Designing a minibinder against a Vibrio acyl-CoA thioesterase

The target is an acyl-CoA thioesterase from Vibrio, possibly one domain of the full protein.

Target sequence: MELLQDYPIITEIPVAWGEMDALNHVNNVVYFRYFETARLDYFAGLELMEEMATTGIGPVLSETQCRYKLPVTYPDTLLVGSRVTAIEEDRFTMEYQIVSKKLGKVTTVGEATVVMFDFKKQQKARVPERLRNAISATESNT

The starting design, an 86-residue minibinder: GENFEVSITREVVARNEHGREVHATIEVRLRRRDEDGEEYVEMTVRIRFEYPFFGDNPDFLLNDNLELIADELQELLDAIKERFRQ

Predicted structure:
């Protein structure tokens, strides 16, 4: 999809009827769950859950943002692109873009700041070198 | 038309499934935009969490607190839409 050409991971999500609000639009809170699903897909390709199980160091969402451009309505299928746009010492930034297959347009743009956290010590941790390299490899796929 | 923006911010404190406080700051903004000669209204929601404790069972999803803040977020969404109409 040309609208998602800069996104290495694309997640397909069918809109559920139960996600509609009283105005017959996807409830605004639900879009953050779409970002969550896409984030999990991205992380699966990095084997991040496996690494966290071994090291006790894993991702913590510190900030997220949704920009609503067009409402989504049932029925529809969404294509959610996810990418990493910045990697810092202890965190990385993700961007999301949602395309409605019904409308053929970008409906939603999202962001998330993911901080690496040592769950044993209950403190921030550096982004592991393996993870940094895996993210870079993923973002090199076009 | 003139650029126009209204925003509302609310701090929310709730308990997660491990009994720990989760502190979130929610900002909702409505902004008039002009793109290629078409005017429209764009809404942005921003949520910032203070580094929450996740107990003995770490959860890497960390967006897991949406149910804890959903009612407050919905109230903000309703309030800003009403202010924007005025």
């Amino acid at each position: 999809m040309e609208l998602l050409q800069d996104y290495p991971i694309i997640t397909e999500i069918p809109v559920a009827w139960g996600e509609m609000d009283a105005l017959n639009h996807v409830n605004n809170v639900v879009y953050f769950r779409y970002f969550e699903t896409a984030r999990l897909d991205y992380f699966a390709g990095l084997e991040l859950m496996e690494e966290m199980a071994t090291t006790g160091i894993g991702p913590v969402l510190s900030e997220t943002q949704c920009r609503y451009k067009l409402p989504v309505t049932y029925p529809d299928t969404l294509l959610v692109g996810s990418r990493v746009t910045a990697i810092e010492e202890d965190r990385f930034t993700m961007e999301y873009q949602i395309v409605s297959k019904k409308l053929g347009k970008v409906t939603t743009v999202g962001e998330a700041t993911v901080v690496m956290f040592d769950f044993k010590k209950q403190q921030k941790a550096r982004v592991p070198e393996r993870l940094r390299n895996a993210i870079s490899a993923t973002e090199s796929n076009t | 038309g003139e650029n126009f923006e209204v925003s509302i911010t609310r701090e929310v404190v709730a308990r997660n499934e491990h009994g720990r406080e989760v502190h979130a700051t929610i900002e909702v903004r409505l902004r008039r935009r002009d793109e290629d000669g078409e005017e429209y209204v764009e809404m942005t929601v921003r949520i910032r969490f203070e580094y929450p404790f996740f107990g003995d069972n770490p959860d890497f999803l960390l967006n897991d607190n949406l149910e804890l803040i959903a009612d407050e977020l919905q109230e903000l969404l309703d309030a800003i839409k009403e202010r924007f109409r005025q």

The site on the target combines a strand, running through Ser62 to Tyr68, with a helix bearing Asn28, Val29, Phe32, Arg33 and Glu36. The binder pairs its third strand with that strand and lays its own helix against the target's. All structures and binding effects described here are computed estimates, and only experiments could confirm them. Each trial modifies the working design, meaning the best so far.

Trial 1 changes binder Phe60 to Val, Leu62 to Ser and Asn63 to Ser. The predicted grip is no tighter or looser than before. Packing against target Met52, Pro59 and Leu61 disappears, while both serines form backbone hydrogen bonds to target Glu36, perhaps in compensation. Only improvements are carried forward, so the starting design stays.

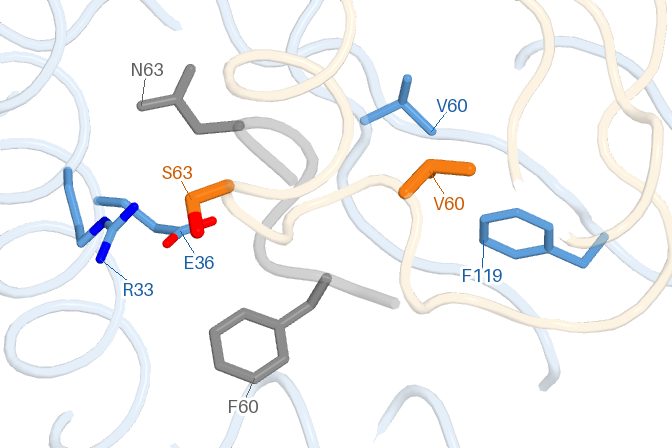
Phe60 to Val and Asn63 to Ser near target Arg33 and Glu36, with old side chains gray, new ones orange and target residues blue. Each close-up shows one of several predicted models, with close polar atoms joined by dashes; the text goes by what most predictions agree on, which may be fewer bonds.

Trial 2 changes binder Ile47 to Arg, Arg48 to Leu and Leu61 to Asn. Next to the working design, this variant is predicted to bind far worse. Ile47 had rested against target Phe32 and Thr64, whereas the arginine pairs its backbone with target Ser62. The binder shifts, and its Met43 and Val45 lose their strand pairing. A charge probably suits this hydrophobic spot poorly, though the other substitutions may contribute.

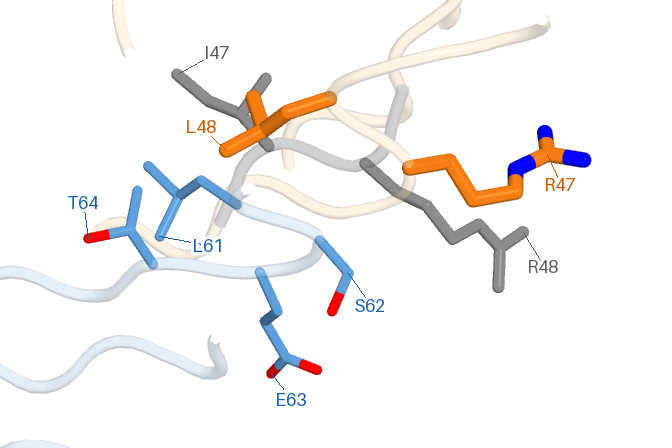
Ile47 to Arg and Arg48 to Leu, with target Leu61 through Thr64.

Trial 3 changes binder Thr44 to Met, Glu67 to Tyr and Leu73 to Asp. The expected effect is weaker binding. Methionine adds contact with target Arg67, but tyrosine replaces a salt bridge to target Arg33 with simple packing, and aspartate gives up target Val29. Either loss could explain the decline.

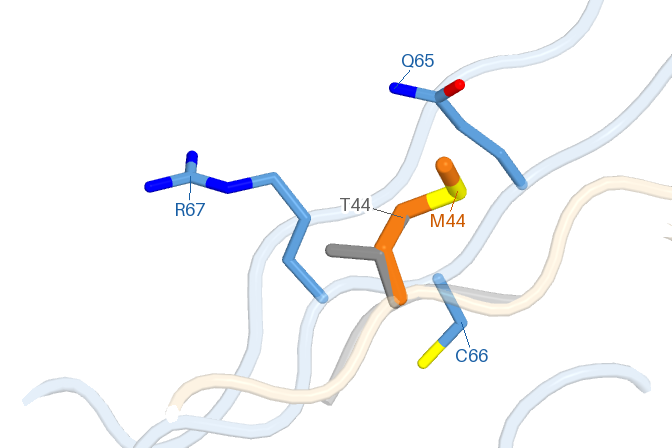
Thr44 to Met beside target Gln65, Cys66 and Arg67.

Trial 4 changes binder Thr44 to Trp and Val45 to Asn, and modelled binding drops. Tryptophan trades target Gln65 for Arg67. Asparagine keeps valine's contacts with target Phe32 and Tyr68 and adds a hydrogen bond to the latter, which may not repay the cost of burying an amide among aromatic rings.

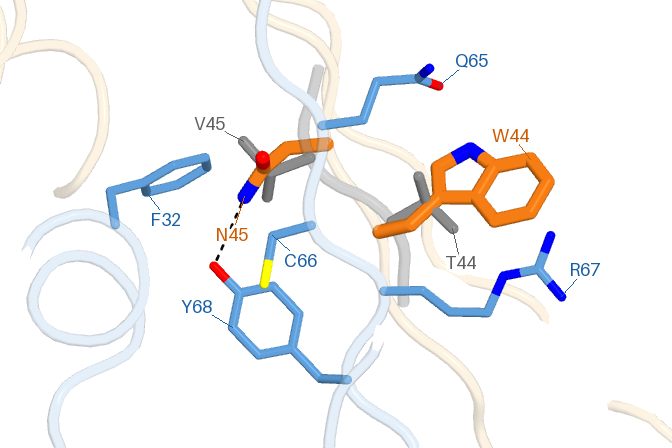
Thr44 to Trp and Val45 to Asn, with target Phe32, Arg67 and Tyr68.

Trial 5 changes binder Thr44 to Val, Phe60 to Trp and Asn63 to Tyr. Per the model, recognition probably stays intact. Tryptophan loses target Met52 and Pro59, and tyrosine leaves target Glu36 to graze Leu40. Valine reaches target Arg67 and binder Pro58 takes over the Met52 contact, possibly balancing the losses.

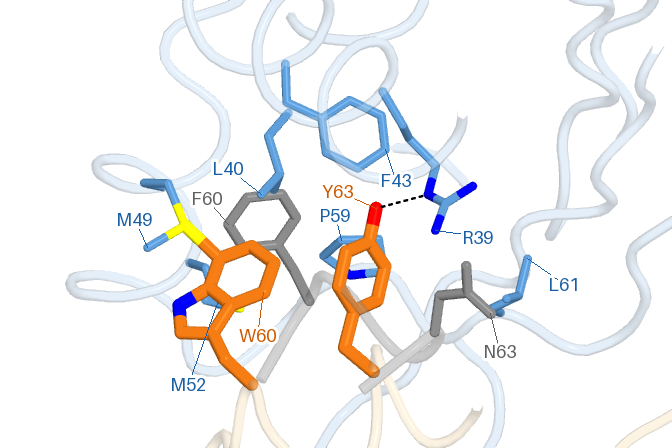
Phe60 to Trp and Asn63 to Tyr, with target Leu40, Met52 and Pro59.

Trial 6 changes binder Ile47 to Tyr, Asp59 to Leu and Leu77 to Thr. The computed affinity trails that of the working design. Leucine finds target Met49 and threonine retains target Asn28, but tyrosine abandons target Phe32 and Thr64 for Ser62. The binder moves and loses backbone bonds to target Cys66 and Tyr68, suggesting that the ring fits badly in isoleucine's place.

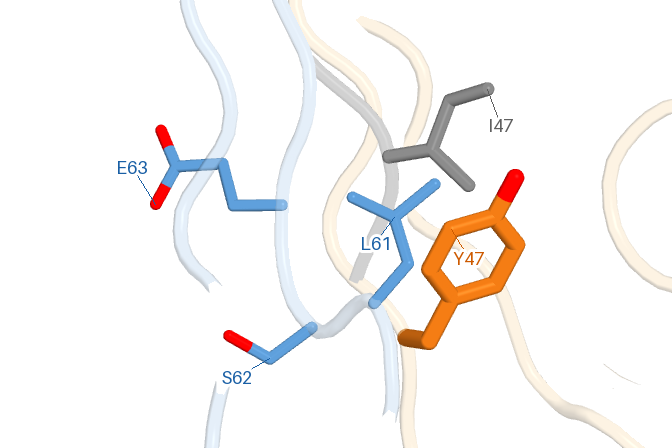
Ile47 to Tyr beside target Leu61, Ser62 and Glu63.

Trial 7 changes binder Arg46 to Val and Ile47 to His. The predicted grip is looser than before. Valine still touches target Glu63 and Gln65 but cannot form the salt bridge to Glu63. Histidine keeps isoleucine's contacts while placing a more polar group against target Phe32. Either change might be responsible.

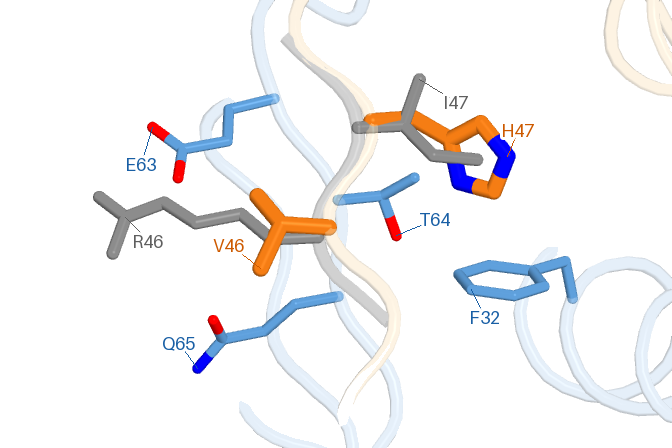
Arg46 to Val and Ile47 to His, with target Phe32, Glu63 and Thr64.

Trial 8 changes binder Ile47 to Tyr, Phe49 to Tyr and Leu61 to Pro. This variant is modelled to bind worse than the working design. Both tyrosines merely brush the target strand, losing the backbone bonds to its Ser62 and Thr64, and proline loses target Glu36 and Leu40. Extra bulk may be prying the strands apart.

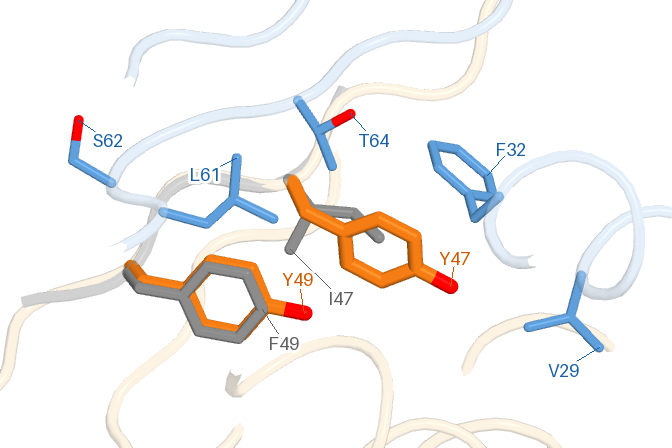
Ile47 to Tyr and Phe49 to Tyr, with target Phe32, Leu61, Ser62 and Thr64.

Trial 9 changes binder Asp56 to Leu, Leu61 to Thr and Asn63 to Ser. Binding is expected to be neither stronger nor weaker. Unlike the aspartate, the new leucine engages target Phe117, Phe119 and Gln122. That gain may be cancelled as threonine releases target Glu36 and Leu40 and serine only skims Glu36.

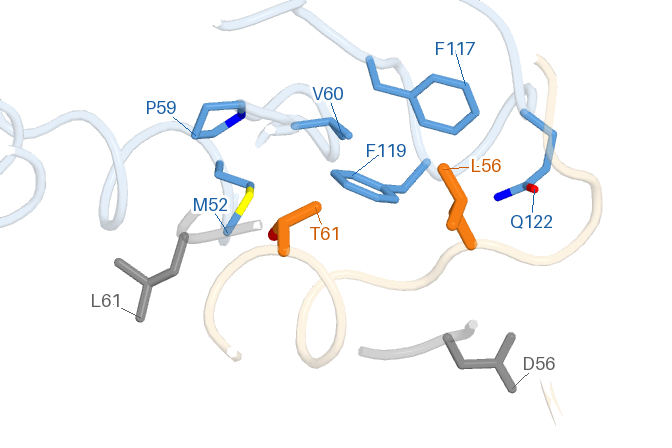
Asp56 to Leu and Leu61 to Thr, with target Phe117, Phe119 and Gln122.

Trial 10 changes binder Phe60, Leu62 and Asn63 all to Asp, and predicted binding stays level. Their packing largely disappears, and Asp62 sits near the like charge of target Glu36. New contacts elsewhere, including binder Pro58 with target Met52 and binder Leu61 with target Phe119, may absorb the cost.

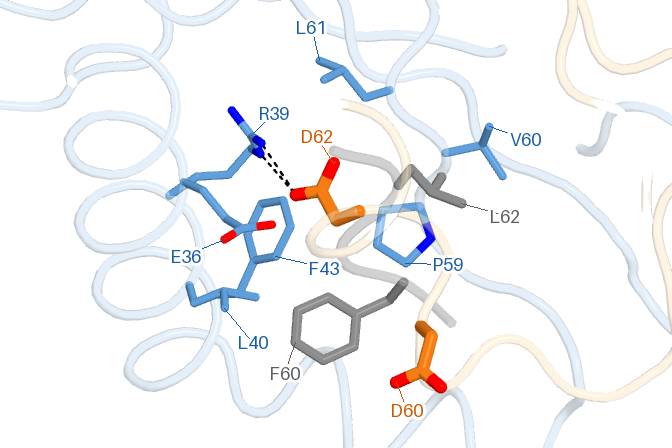
Phe60 to Asp and Leu62 to Asp, with target Glu36, Arg39 and Pro59.

Trial 11 changes binder Thr44 to Lys, Pro58 to Ile and Asn63 to Met. The model suggests that recognition is unchanged. Contacts are mostly exchanged: position 44 moves from target Gln65 to Arg67, position 58 moves from target Phe119 to Met52, and position 63 stays against target Glu36.

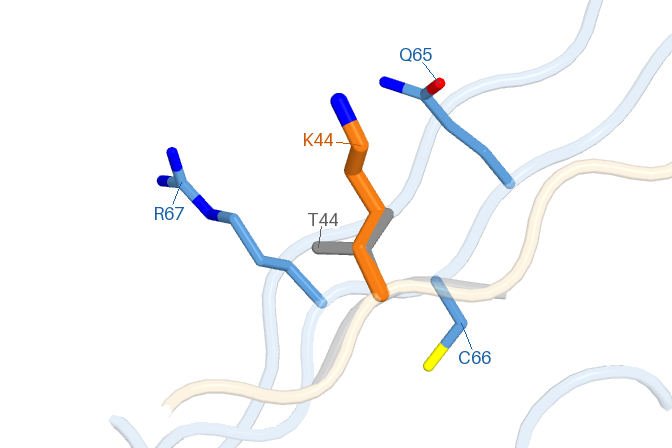
Thr44 to Lys beside target Gln65, Cys66 and Arg67.

Trial 12 changes Leu66 to Ile and Leu77 to Ile in the binder helix. The predicted affinity exceeds that of the working design, which this variant replaces. The two positions keep their respective partners, target Phe32 and Asn28, so their own contacts do not explain the gain. The branching of isoleucine may subtly reseat the binder, whose Tyr51 now hydrogen-bonds to the backbone of target Leu61 and whose own Leu61 meets target Val60 and Phe119.

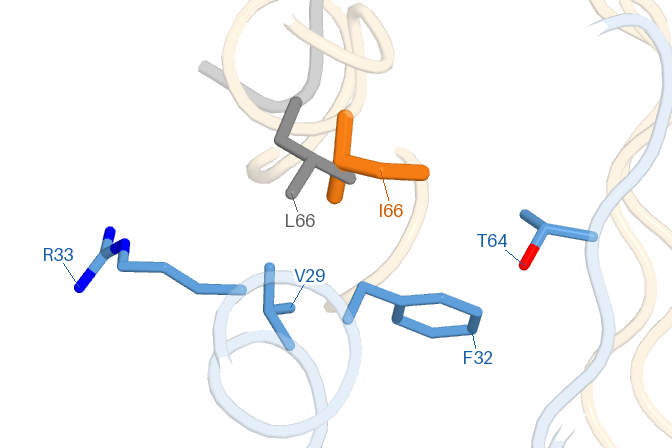
Leu66 to Ile among target Val29, Phe32, Arg33 and Thr64.

Trial 13 changes binder Tyr51 to Glu and Asn63 to Ser. The modelled grip is the same as before. Glutamate gives up that new hydrogen bond and the packing against target Val60. Serine turns a glancing contact with target Glu36 into packing and hydrogen bonds, plausibly an even trade.

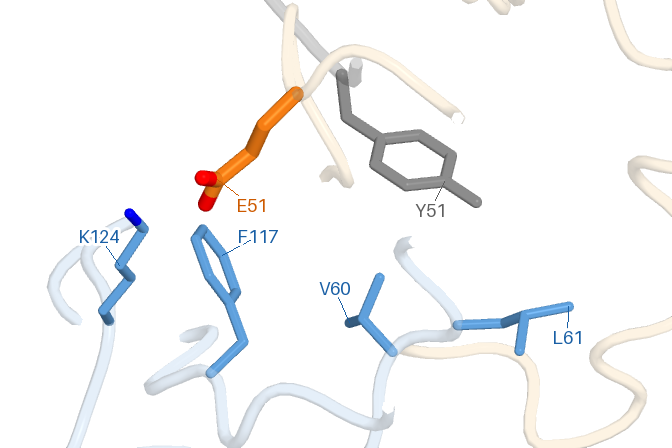
Tyr51 to Glu, with target Val60, Leu61 and Lys124.

Trial 14 changes binder Asp56 to Leu and Asn57 to Lys. The variant is predicted to bind as well as the working design. Leucine settles against target Phe117 and Phe119, while lysine hardly engages. Binder Phe54 loses those same rings, so one hydrophobic loop residue seems to replace another.

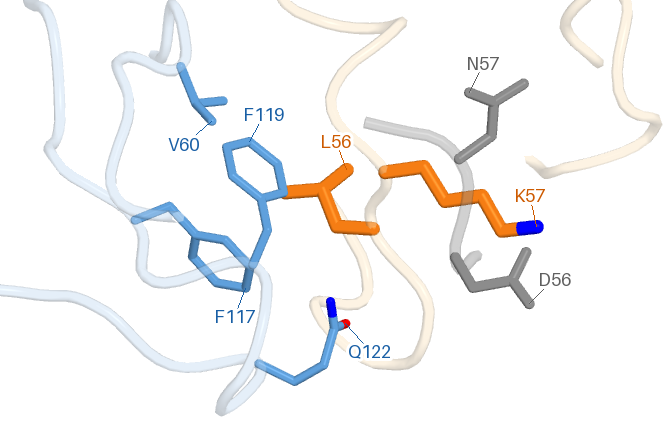
Asp56 to Leu and Asn57 to Lys, with target Phe117, Phe119 and Gln122.

Trial 15 changes binder Leu62 to Ser, Asn65 to Arg and Ile80 to Ala. The expected effect is stronger binding, and this becomes the working design. Position 62 leaves target Met49 to hydrogen-bond with target Arg39 and rest against target Leu61. Position 65, previously unengaged, now bonds to the backbone of that leucine, while position 80 remains out of contact. These polar links plausibly help, but no substitution is tested alone.

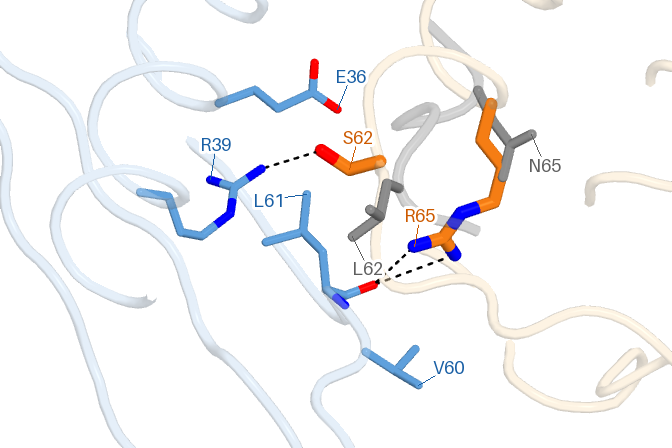
Leu62 to Ser and Asn65 to Arg, with target Glu36, Arg39 and Leu61.

Trial 16 changes binder Arg15 to Thr, Tyr51 to Glu and Gln74 to Asp, and computed binding stays level. None of the original residues has a firm target contact in the working design. Glutamate gains a salt bridge to target Lys124, which may be worth little in competition with water.

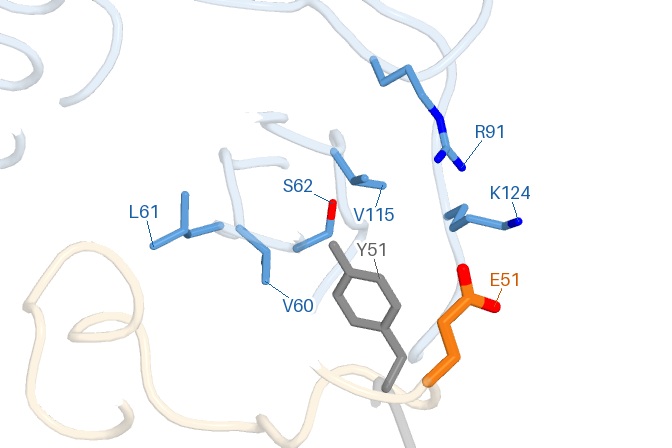
Tyr51 to Glu, with target Val60, Arg91 and Lys124.

Trial 17 changes binder Ala70 to Met and Ile77 to Ser. Per the model, this probably impairs recognition. Methionine touches target Val29 as alanine did, while serine nearly loses target Asn28. Crowding at the first position or lost packing at the second could be the cause.

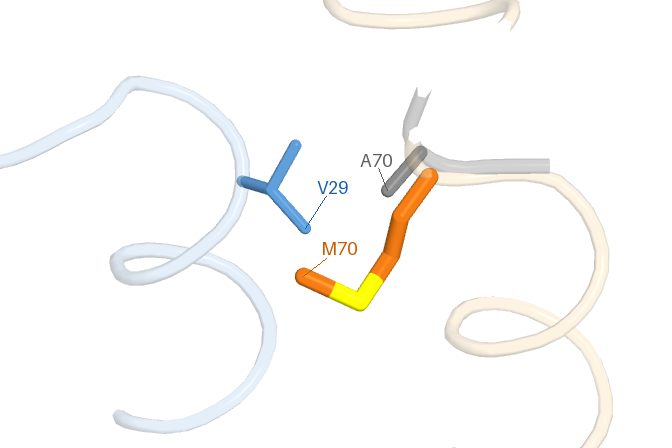
Ala70 to Met against target Val29.

The best predicted design is therefore that of trial 15, carrying Leu62 to Ser, Asn65 to Arg, Leu66 to Ile, Leu77 to Ile and Ile80 to Ala.

Final sequence: GENFEVSITREVVARNEHGREVHATIEVRLRRRDEDGEEYVEMTVRIRFEYPFFGDNPDFLSNDRIELIADELQELIDAAKERFRQ

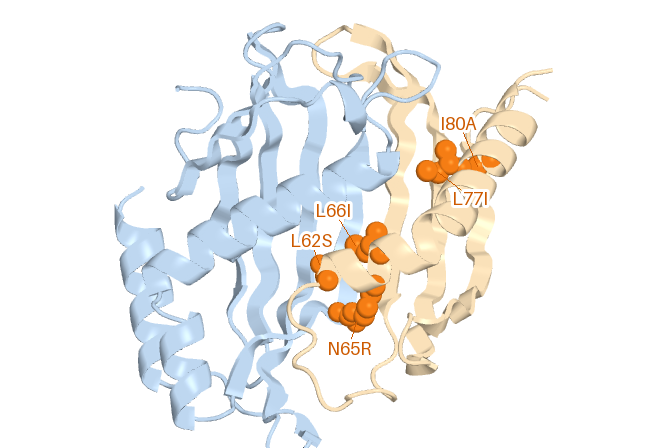
The final complex, with the target pale blue, the binder pale orange and side chains that differ from the start as orange spheres.

The predictions favor a binder strand whose Met43, Val45, Ile47 and Phe49 pair with the backbone of target Tyr68, Cys66, Thr64 and Ser62, with compact hydrophobic side chains at 45 and 47 facing target Phe32. Complementary charges flank this core: binder Glu42 meets target Arg67, binder Arg46 and Arg48 meet target Glu63, and binder Glu67 meets target Arg33. On the binder helix, they favor isoleucines at 66 and 77, a small residue at 70, and the hydrogen-bonding combination of Ser62 and Arg65.

Binder positions 51, 56, 60 and 63 tolerate considerable change without a predicted gain. The changes to avoid, remembering that each was tried alongside others, are polar or bulky residues at binder position 47, a polar residue at 45, removal of the salt bridges at 46 and 67, and loss of helix packing against target Asn28 and Val29.